# Fitting a minibinder to a bacterial MFS transporter permease

This site on a bacterial MFS transporter permease poses a mixed chemical problem. Methionines and aromatic rings lie among acids and lysines, so a binder has to cover greasy surface without stranding the polar groups beside it.

The target sequence, possibly a single domain of the protein, is: MTKQFKEIVISKDKAVFWLDSHGRWHNKHGQFEHRKIIDFFHSSIRKDKDGYFVAQATESYLEKVYFRYEDTAIFVFNVIKNESIFLLLNTKKQIKLNPEELYIKDDYLYTWDEEDLVKFNEQSMMKISKYMENDNEVYFINLNDKRYKIRTLG

The starting 94-residue minibinder is: EEEEEEEEEEEFEELLLEAFRKARRRSRRNGRSSTKRFLLEAFLKVIRPVVPNNPILRRFLRRVLREFKEGKPVSKLTLMVFLMRAYDRYRRRQ

All structures and binding effects here are computed, with nothing measured at the bench. Residues numbered above 100 belong to the target, and the rest are the binder's unless stated otherwise.

Binder helix 1 runs along the target helix spanning E122 to K130. Binder helix 4 meets that helix too, along with the D107 loop and nearby strands. Each mutant is compared with the parent sequence, meaning the best design so far.

## Helix 4 and its lead-in loop

The first mutant is F82→L + M84→Q, both in helix 4. F82 has no lasting target contact, while M84 rests against M126, S129 and K130. With these swaps, the binder likely ranks far above the starting design, and it becomes the parent sequence. Q84 keeps S129 and K130, L82 stays off the target, and K76 gains a salt bridge to D107. An amide may suit these polar neighbours better than methionine, though the swaps cannot be credited separately.

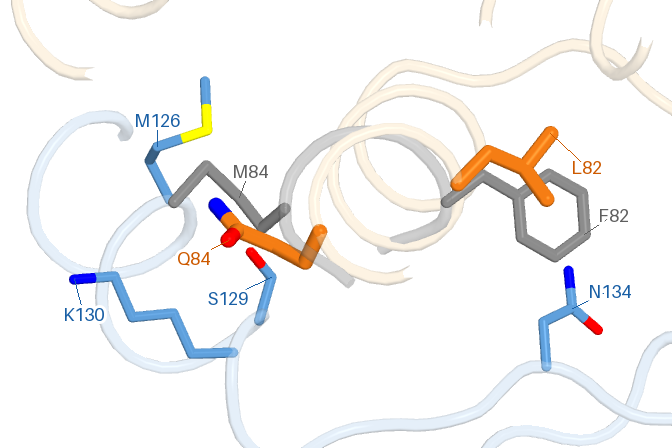
M84→Q and F82→L near M126, S129, K130 and N134, with old side chains gray, new ones orange and target residues blue. Here and below, any dashes link polar atoms that lie close in one sampled model; some don't hold up in repeat predictions, and the text doesn't count them.

Next is V74→A + T78→A. Loop residue V74 makes no stable contact, while T78 in helix 4 hydrogen-bonds to N134 and Y139. This yields a binder predicted to grip the target far less firmly. A78 keeps only the backbone bond to Y139, and the K76–D107 salt bridge disappears. The missing hydroxyl is the likely cause.

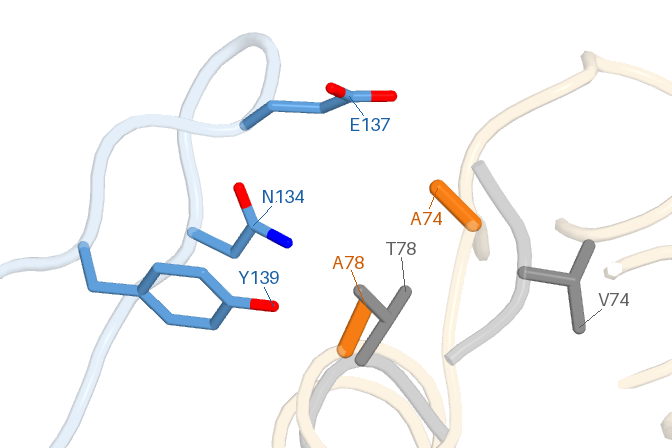
T78→A and V74→A with target N134, E137 and Y139.

N30→S + T78→A + R91→M combines the same threonine swap with changes at two positions that do not engage the target. Under these swaps, the interface is expected to become much weaker. The same hydrogen bonds vanish despite different accompanying swaps, which strengthens the case for the hydroxyl.

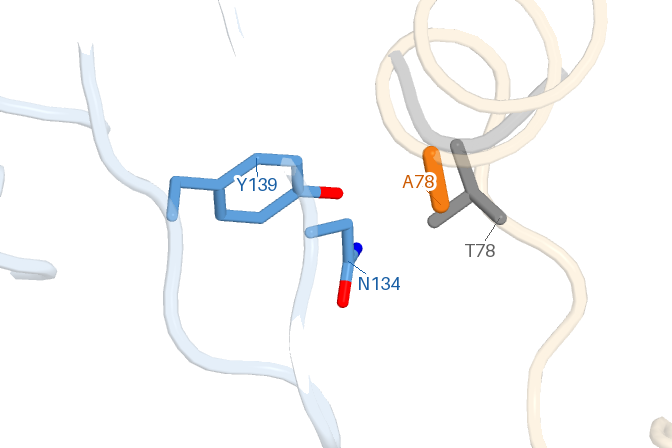
T78→A beside target N134 and Y139.

## The hydrophobic patch and the D107 loop

In F20→L + L77→I, helix 1's F20 only grazes E122. L77 nestles among I104, L109, M132 and Y139, with its backbone bonded to D107. The computed verdict is sharply reduced binding. No reliable bound arrangement emerges, so new contacts cannot be read. Isoleucine branches closer to the backbone than leucine and may fit this patch poorly.

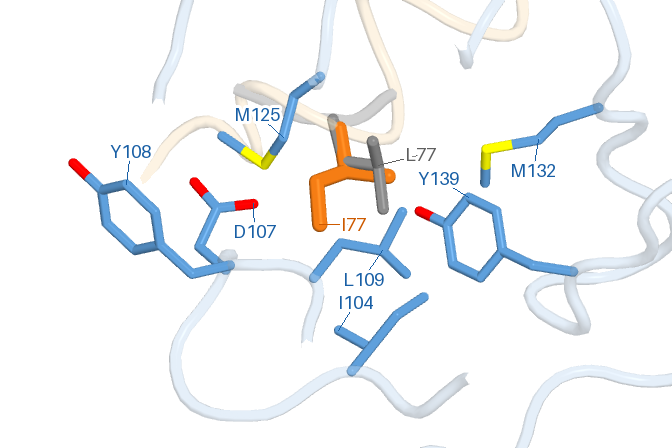
L77→I among target I104, D107, Y108, L109, M125, M132 and Y139.

F20→W + L77→G enlarges the ring near E122 and removes the side chain from the hydrophobic patch. This mutant likely ranks far below the parent sequence. Its placement is also uncertain. Glycine would leave the patch uncovered and could loosen the start of helix 4, although the tryptophan may contribute.

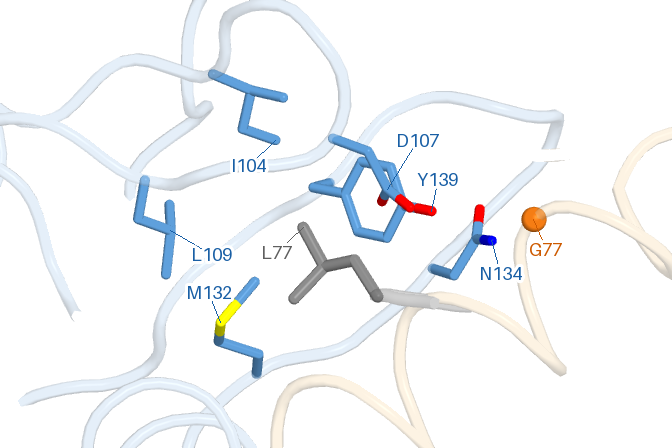
L77→G laid onto the parent's pose, with target I104, D107, L109, M132, N134 and Y139.

P73→V + L77→A + L83→R changes the same leucine, a loop proline touching E137, and a helix 4 leucine that brushes M126. The modelled grip is far weaker, with no dependable docking. Alanine favors helices but cannot fill leucine's space. Together these mutants suggest that leucine's size and shape both matter, though none changes position 77 alone.

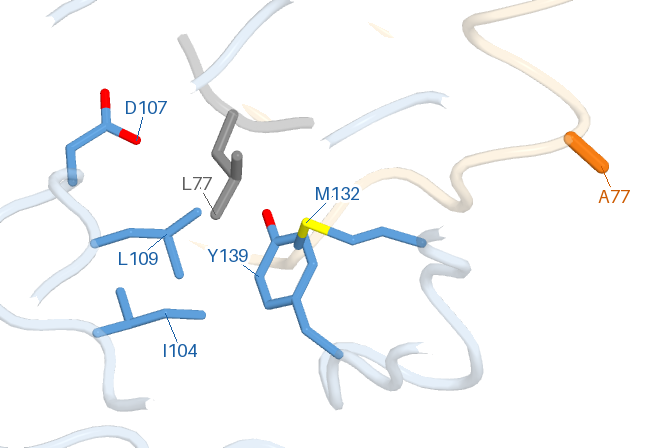
L77→A laid onto the parent's pose, with target I104, D107, L109, M132 and Y139.

K76→R + Q84→L alters both ends of helix 4's contact face. K76 pairs with D107 and lies against Y108 and E122, while Q84 meets S129 and K130. The interface is predicted to weaken greatly, and the complex has no well-defined geometry. Arginine's broader tip may not fit, or leucine may be too greasy for its polar surroundings.

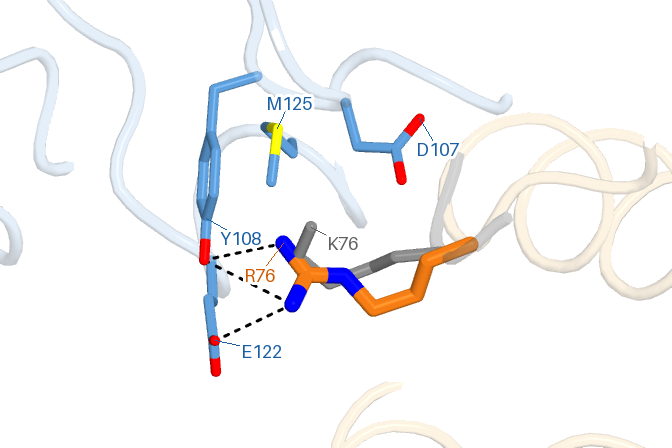
K76→R beside target D107, Y108, E122 and M125.

## Around the target helix

E8→N + E9→Q + I56→F removes two acids from helix 1 and adds a ring to helix 3, all at positions without persistent target contacts in the parent sequence. The predicted verdict is improved binding, and all three swaps carry forward. Q9 just reaches K130. Elsewhere, F20 settles against E122, K36 against D107, and R85 bonds to the S129 backbone. The swapped residues' own contacts do not explain the gain.

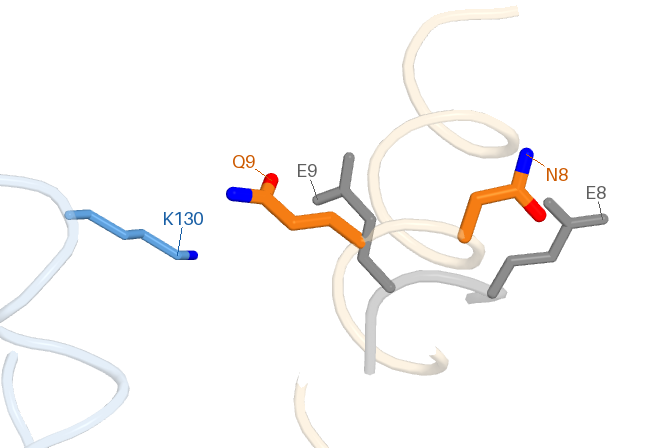
E9→Q and E8→N near target K130.

L16→V + Q84→N shortens two side chains. L16 touches M126, and Q84 now hydrogen-bonds to S129 and the M126 backbone while lying against K130. With these swaps, the binder likely ranks below the parent sequence. Both replacements keep their contacts, but F20, K36 and P73 lose theirs. Shorter side chains may shift the binder's seating, though the cause is unclear.

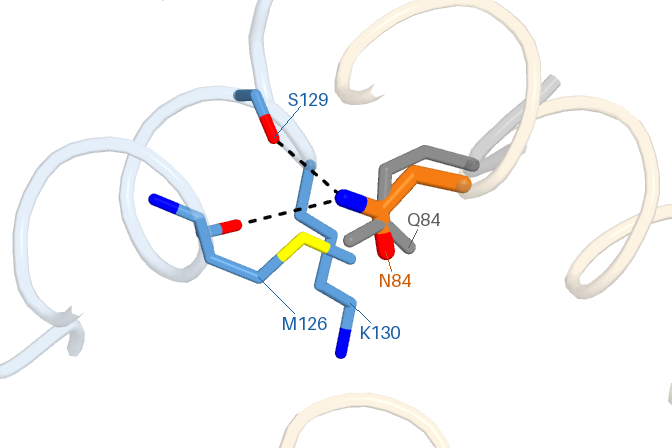
Q84→N with target M126, S129 and K130.

L77→I + V81→N + R85→I runs along one face of helix 4. L77 fills the hydrophobic patch, V81 contacts M132, E133 and Y139, and R85 bonds to the backbone of S129, K130 and M132. The result is predicted to hold the target far less firmly, and no convincing complex forms. Plausibly all three hurt: I77 changes the shape, N81 brings polarity to the patch, and I85's side chain cannot donate hydrogen bonds.

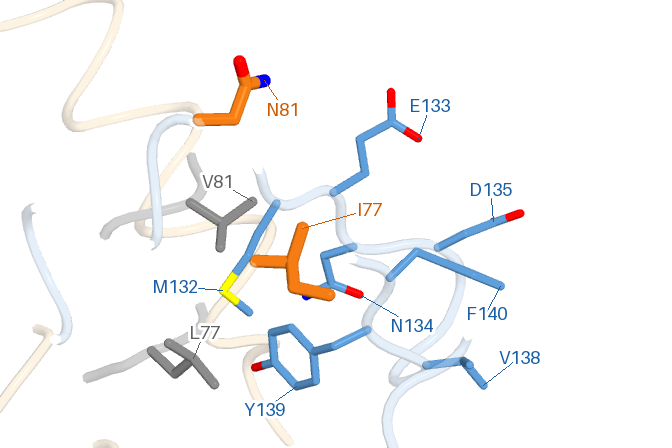
L77→I and V81→N laid onto the parent's pose, with target M132, E133, N134, D135, V138, Y139 and F140.

In R24→K + Q84→H, the binder's R24 in helix 1 forms a salt bridge with E122 and sits near the target's H22 and R24. Q84 bonds to M126 and S129. Under these swaps, the modelled interface becomes weaker. H84 retains glutamine's contacts, whereas K24 hydrogen-bonds to the target's H22 and gives up E122. That lost salt bridge may be the cost.

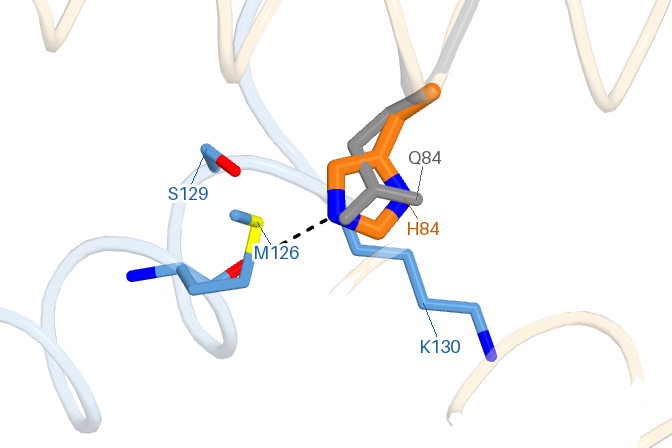
Q84→H with target M126, S129 and K130.

F20→L + R24→L + R85→E replaces the ring and the arginine that meet E122, plus the arginine bonded to the target backbone. The computed verdict is greatly reduced binding, with no trustworthy pose. L24 cannot pair with an acid, and E85 would face carbonyl oxygens and E133 with a negative charge. Either could contribute.

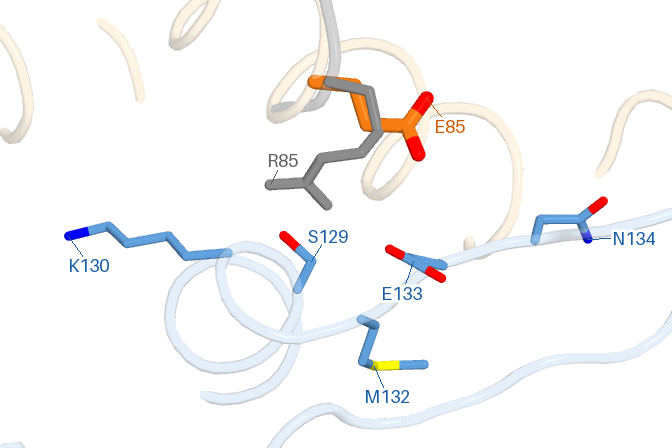
R85→E near target S129, K130, M132, E133 and N134.

## The methionine surface

E13→Y + M80→W introduces large rings. E13 in helix 1 touches M126, and M80 in helix 4 lies across E122, M125 and M126. The mutant likely ranks far below the parent sequence. It finds no settled position on the target. Tryptophan may be too bulky here, or tyrosine may disturb helix 1's fit.

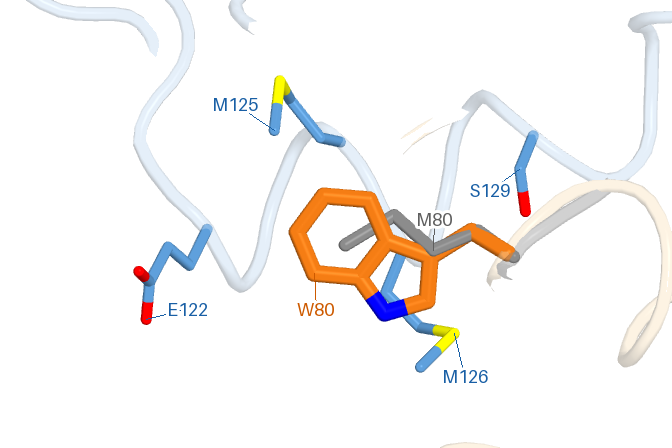
M80→W against target E122, M125, M126 and S129.

R63→Y + M80→F changes that methionine again, along with a helix 3 arginine that has no target partner. This yields a binder predicted to grip more firmly, and it becomes the parent sequence. F80 covers M125 and M126, while Y63 stays off the target. Helix 1 rearranges its contacts: E13 pairs with K127, and L16 and L17 leave M126. Aromatic rings pack well against methionine, and phenylalanine may be small enough to fit, though Y63 could help indirectly.

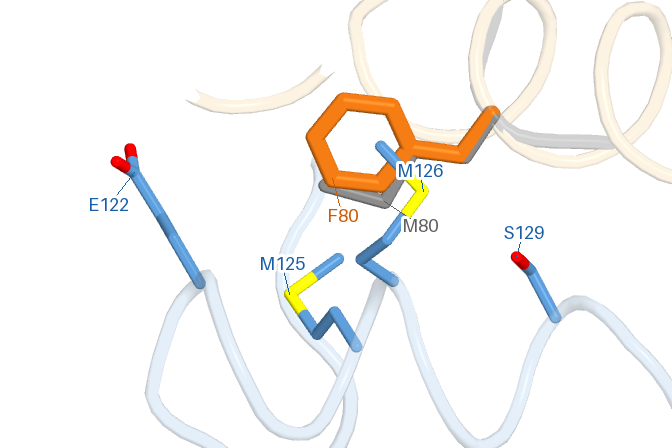
M80→F against target E122, M125, M126 and S129.

## Polar contacts along helix 4

E67→Q + T78→A pairs a non-contacting helix 3 position with the threonine bonded to Y139. The interface is expected to become much weaker. A78 keeps the backbone bond but loses the side-chain one, and K76 loses a bond to the D107 backbone. The hydroxyl appears important in this background too.

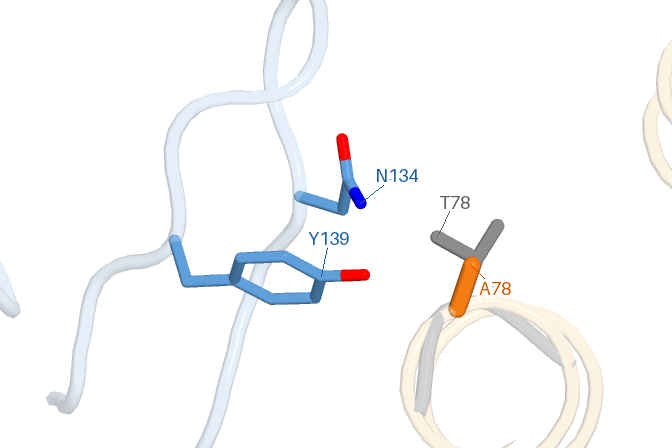
T78→A beside target N134 and Y139.

In P52→E + K76→L, the loop proline has no target partner. K76 makes hydrogen bonds and a salt bridge with D107, and contacts Y108, E122 and M125. The predicted verdict is sharply reduced binding. L76 retains only its backbone bond to D107 and contact with E122. Leucine probably leaves this acidic corner without the positive charge it favors.

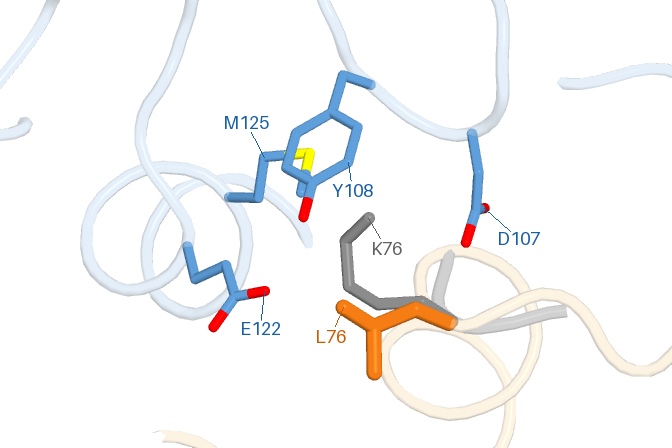
K76→L with target D107, Y108, E122 and M125.

F38→Y + K76→L combines that lysine swap with a different non-contacting loop position. Here the binder likely ranks far below the parent sequence. L76 merely skims E122 and M125, and even its backbone bond to D107 is gone. The shared result points to losing the lysine as the cause.

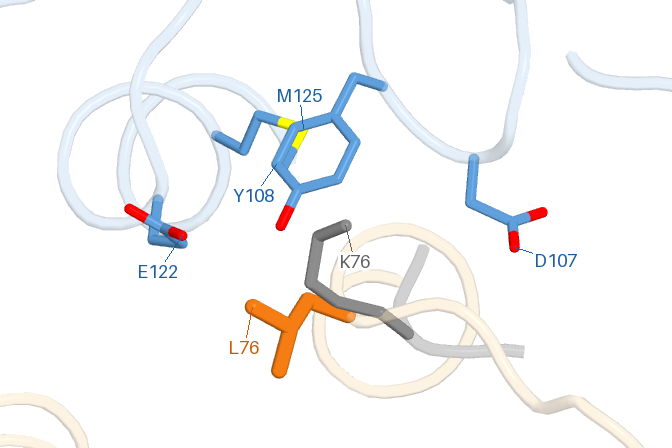
K76→L near target D107, Y108, E122 and M125.

L15→A + A42→E + R85→K changes non-contacting positions in helices 1 and 2, plus the arginine bonded to the backbone of S129, K130 and M132. The modelled grip is less firm. K85 only brushes M132 and E133, and those hydrogen bonds are lost. Charge alone seems insufficient, probably because arginine's broad tip can reach several carbonyls at once.

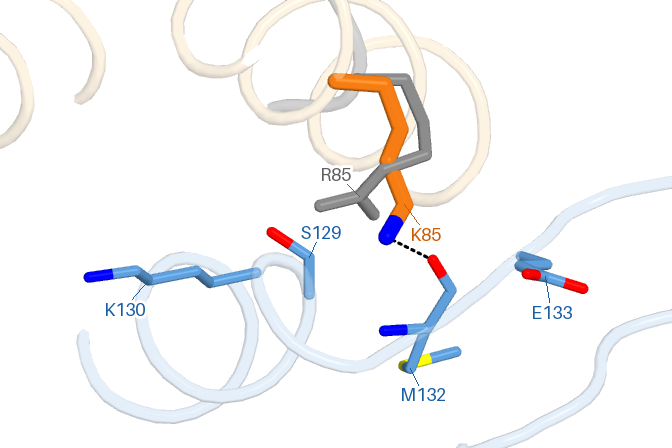
R85→K near target S129, K130, M132 and E133.

## What this target wants

The best design carries E8→N + E9→Q + I56→F + R63→Y + M80→F + F82→L + M84→Q. It is predicted to bind far better than the start, with a confidently modelled interface.

Its sequence is: EEEEEEENQEEFEELLLEAFRKARRRSRRNGRSSTKRFLLEAFLKVIRPVVPNNPFLRRFLRYVLREFKEGKPVSKLTLFVLLQRAYDRYRRRQ

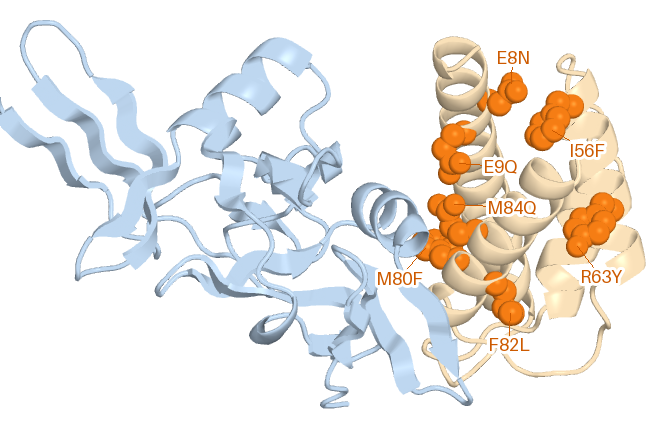
The final complex, with the target pale blue, the binder pale orange and side chains that differ from the start as orange spheres.

The predictions favor an interface carried by helix 4. Its hydrophobic centre has leucine at 77 against I104, M125, M132 and Y139, valine at 81 beside it, and phenylalanine at 80 over M125 and M126. Around these, the preferred polar groups are lysine at 76 for D107, a threonine hydroxyl at 78 for Y139, glutamine at 84 by S129 and K130, and arginine at 85 for the target backbone. Helix 1 adds complementary charges, with E13 facing K127 and the binder's R21 and R24 facing E122.

The predictions most consistently disfavor removing the hydroxyl at 78, replacing the lysine at 76, or shrinking or reshaping the leucine at 77. Tryptophan at 80 and an acid at 85 also look risky, on thinner evidence. Every mutant combines swaps, so these preferences are inferences, but even conservative replacements at the polar positions appear in designs predicted to bind more weakly.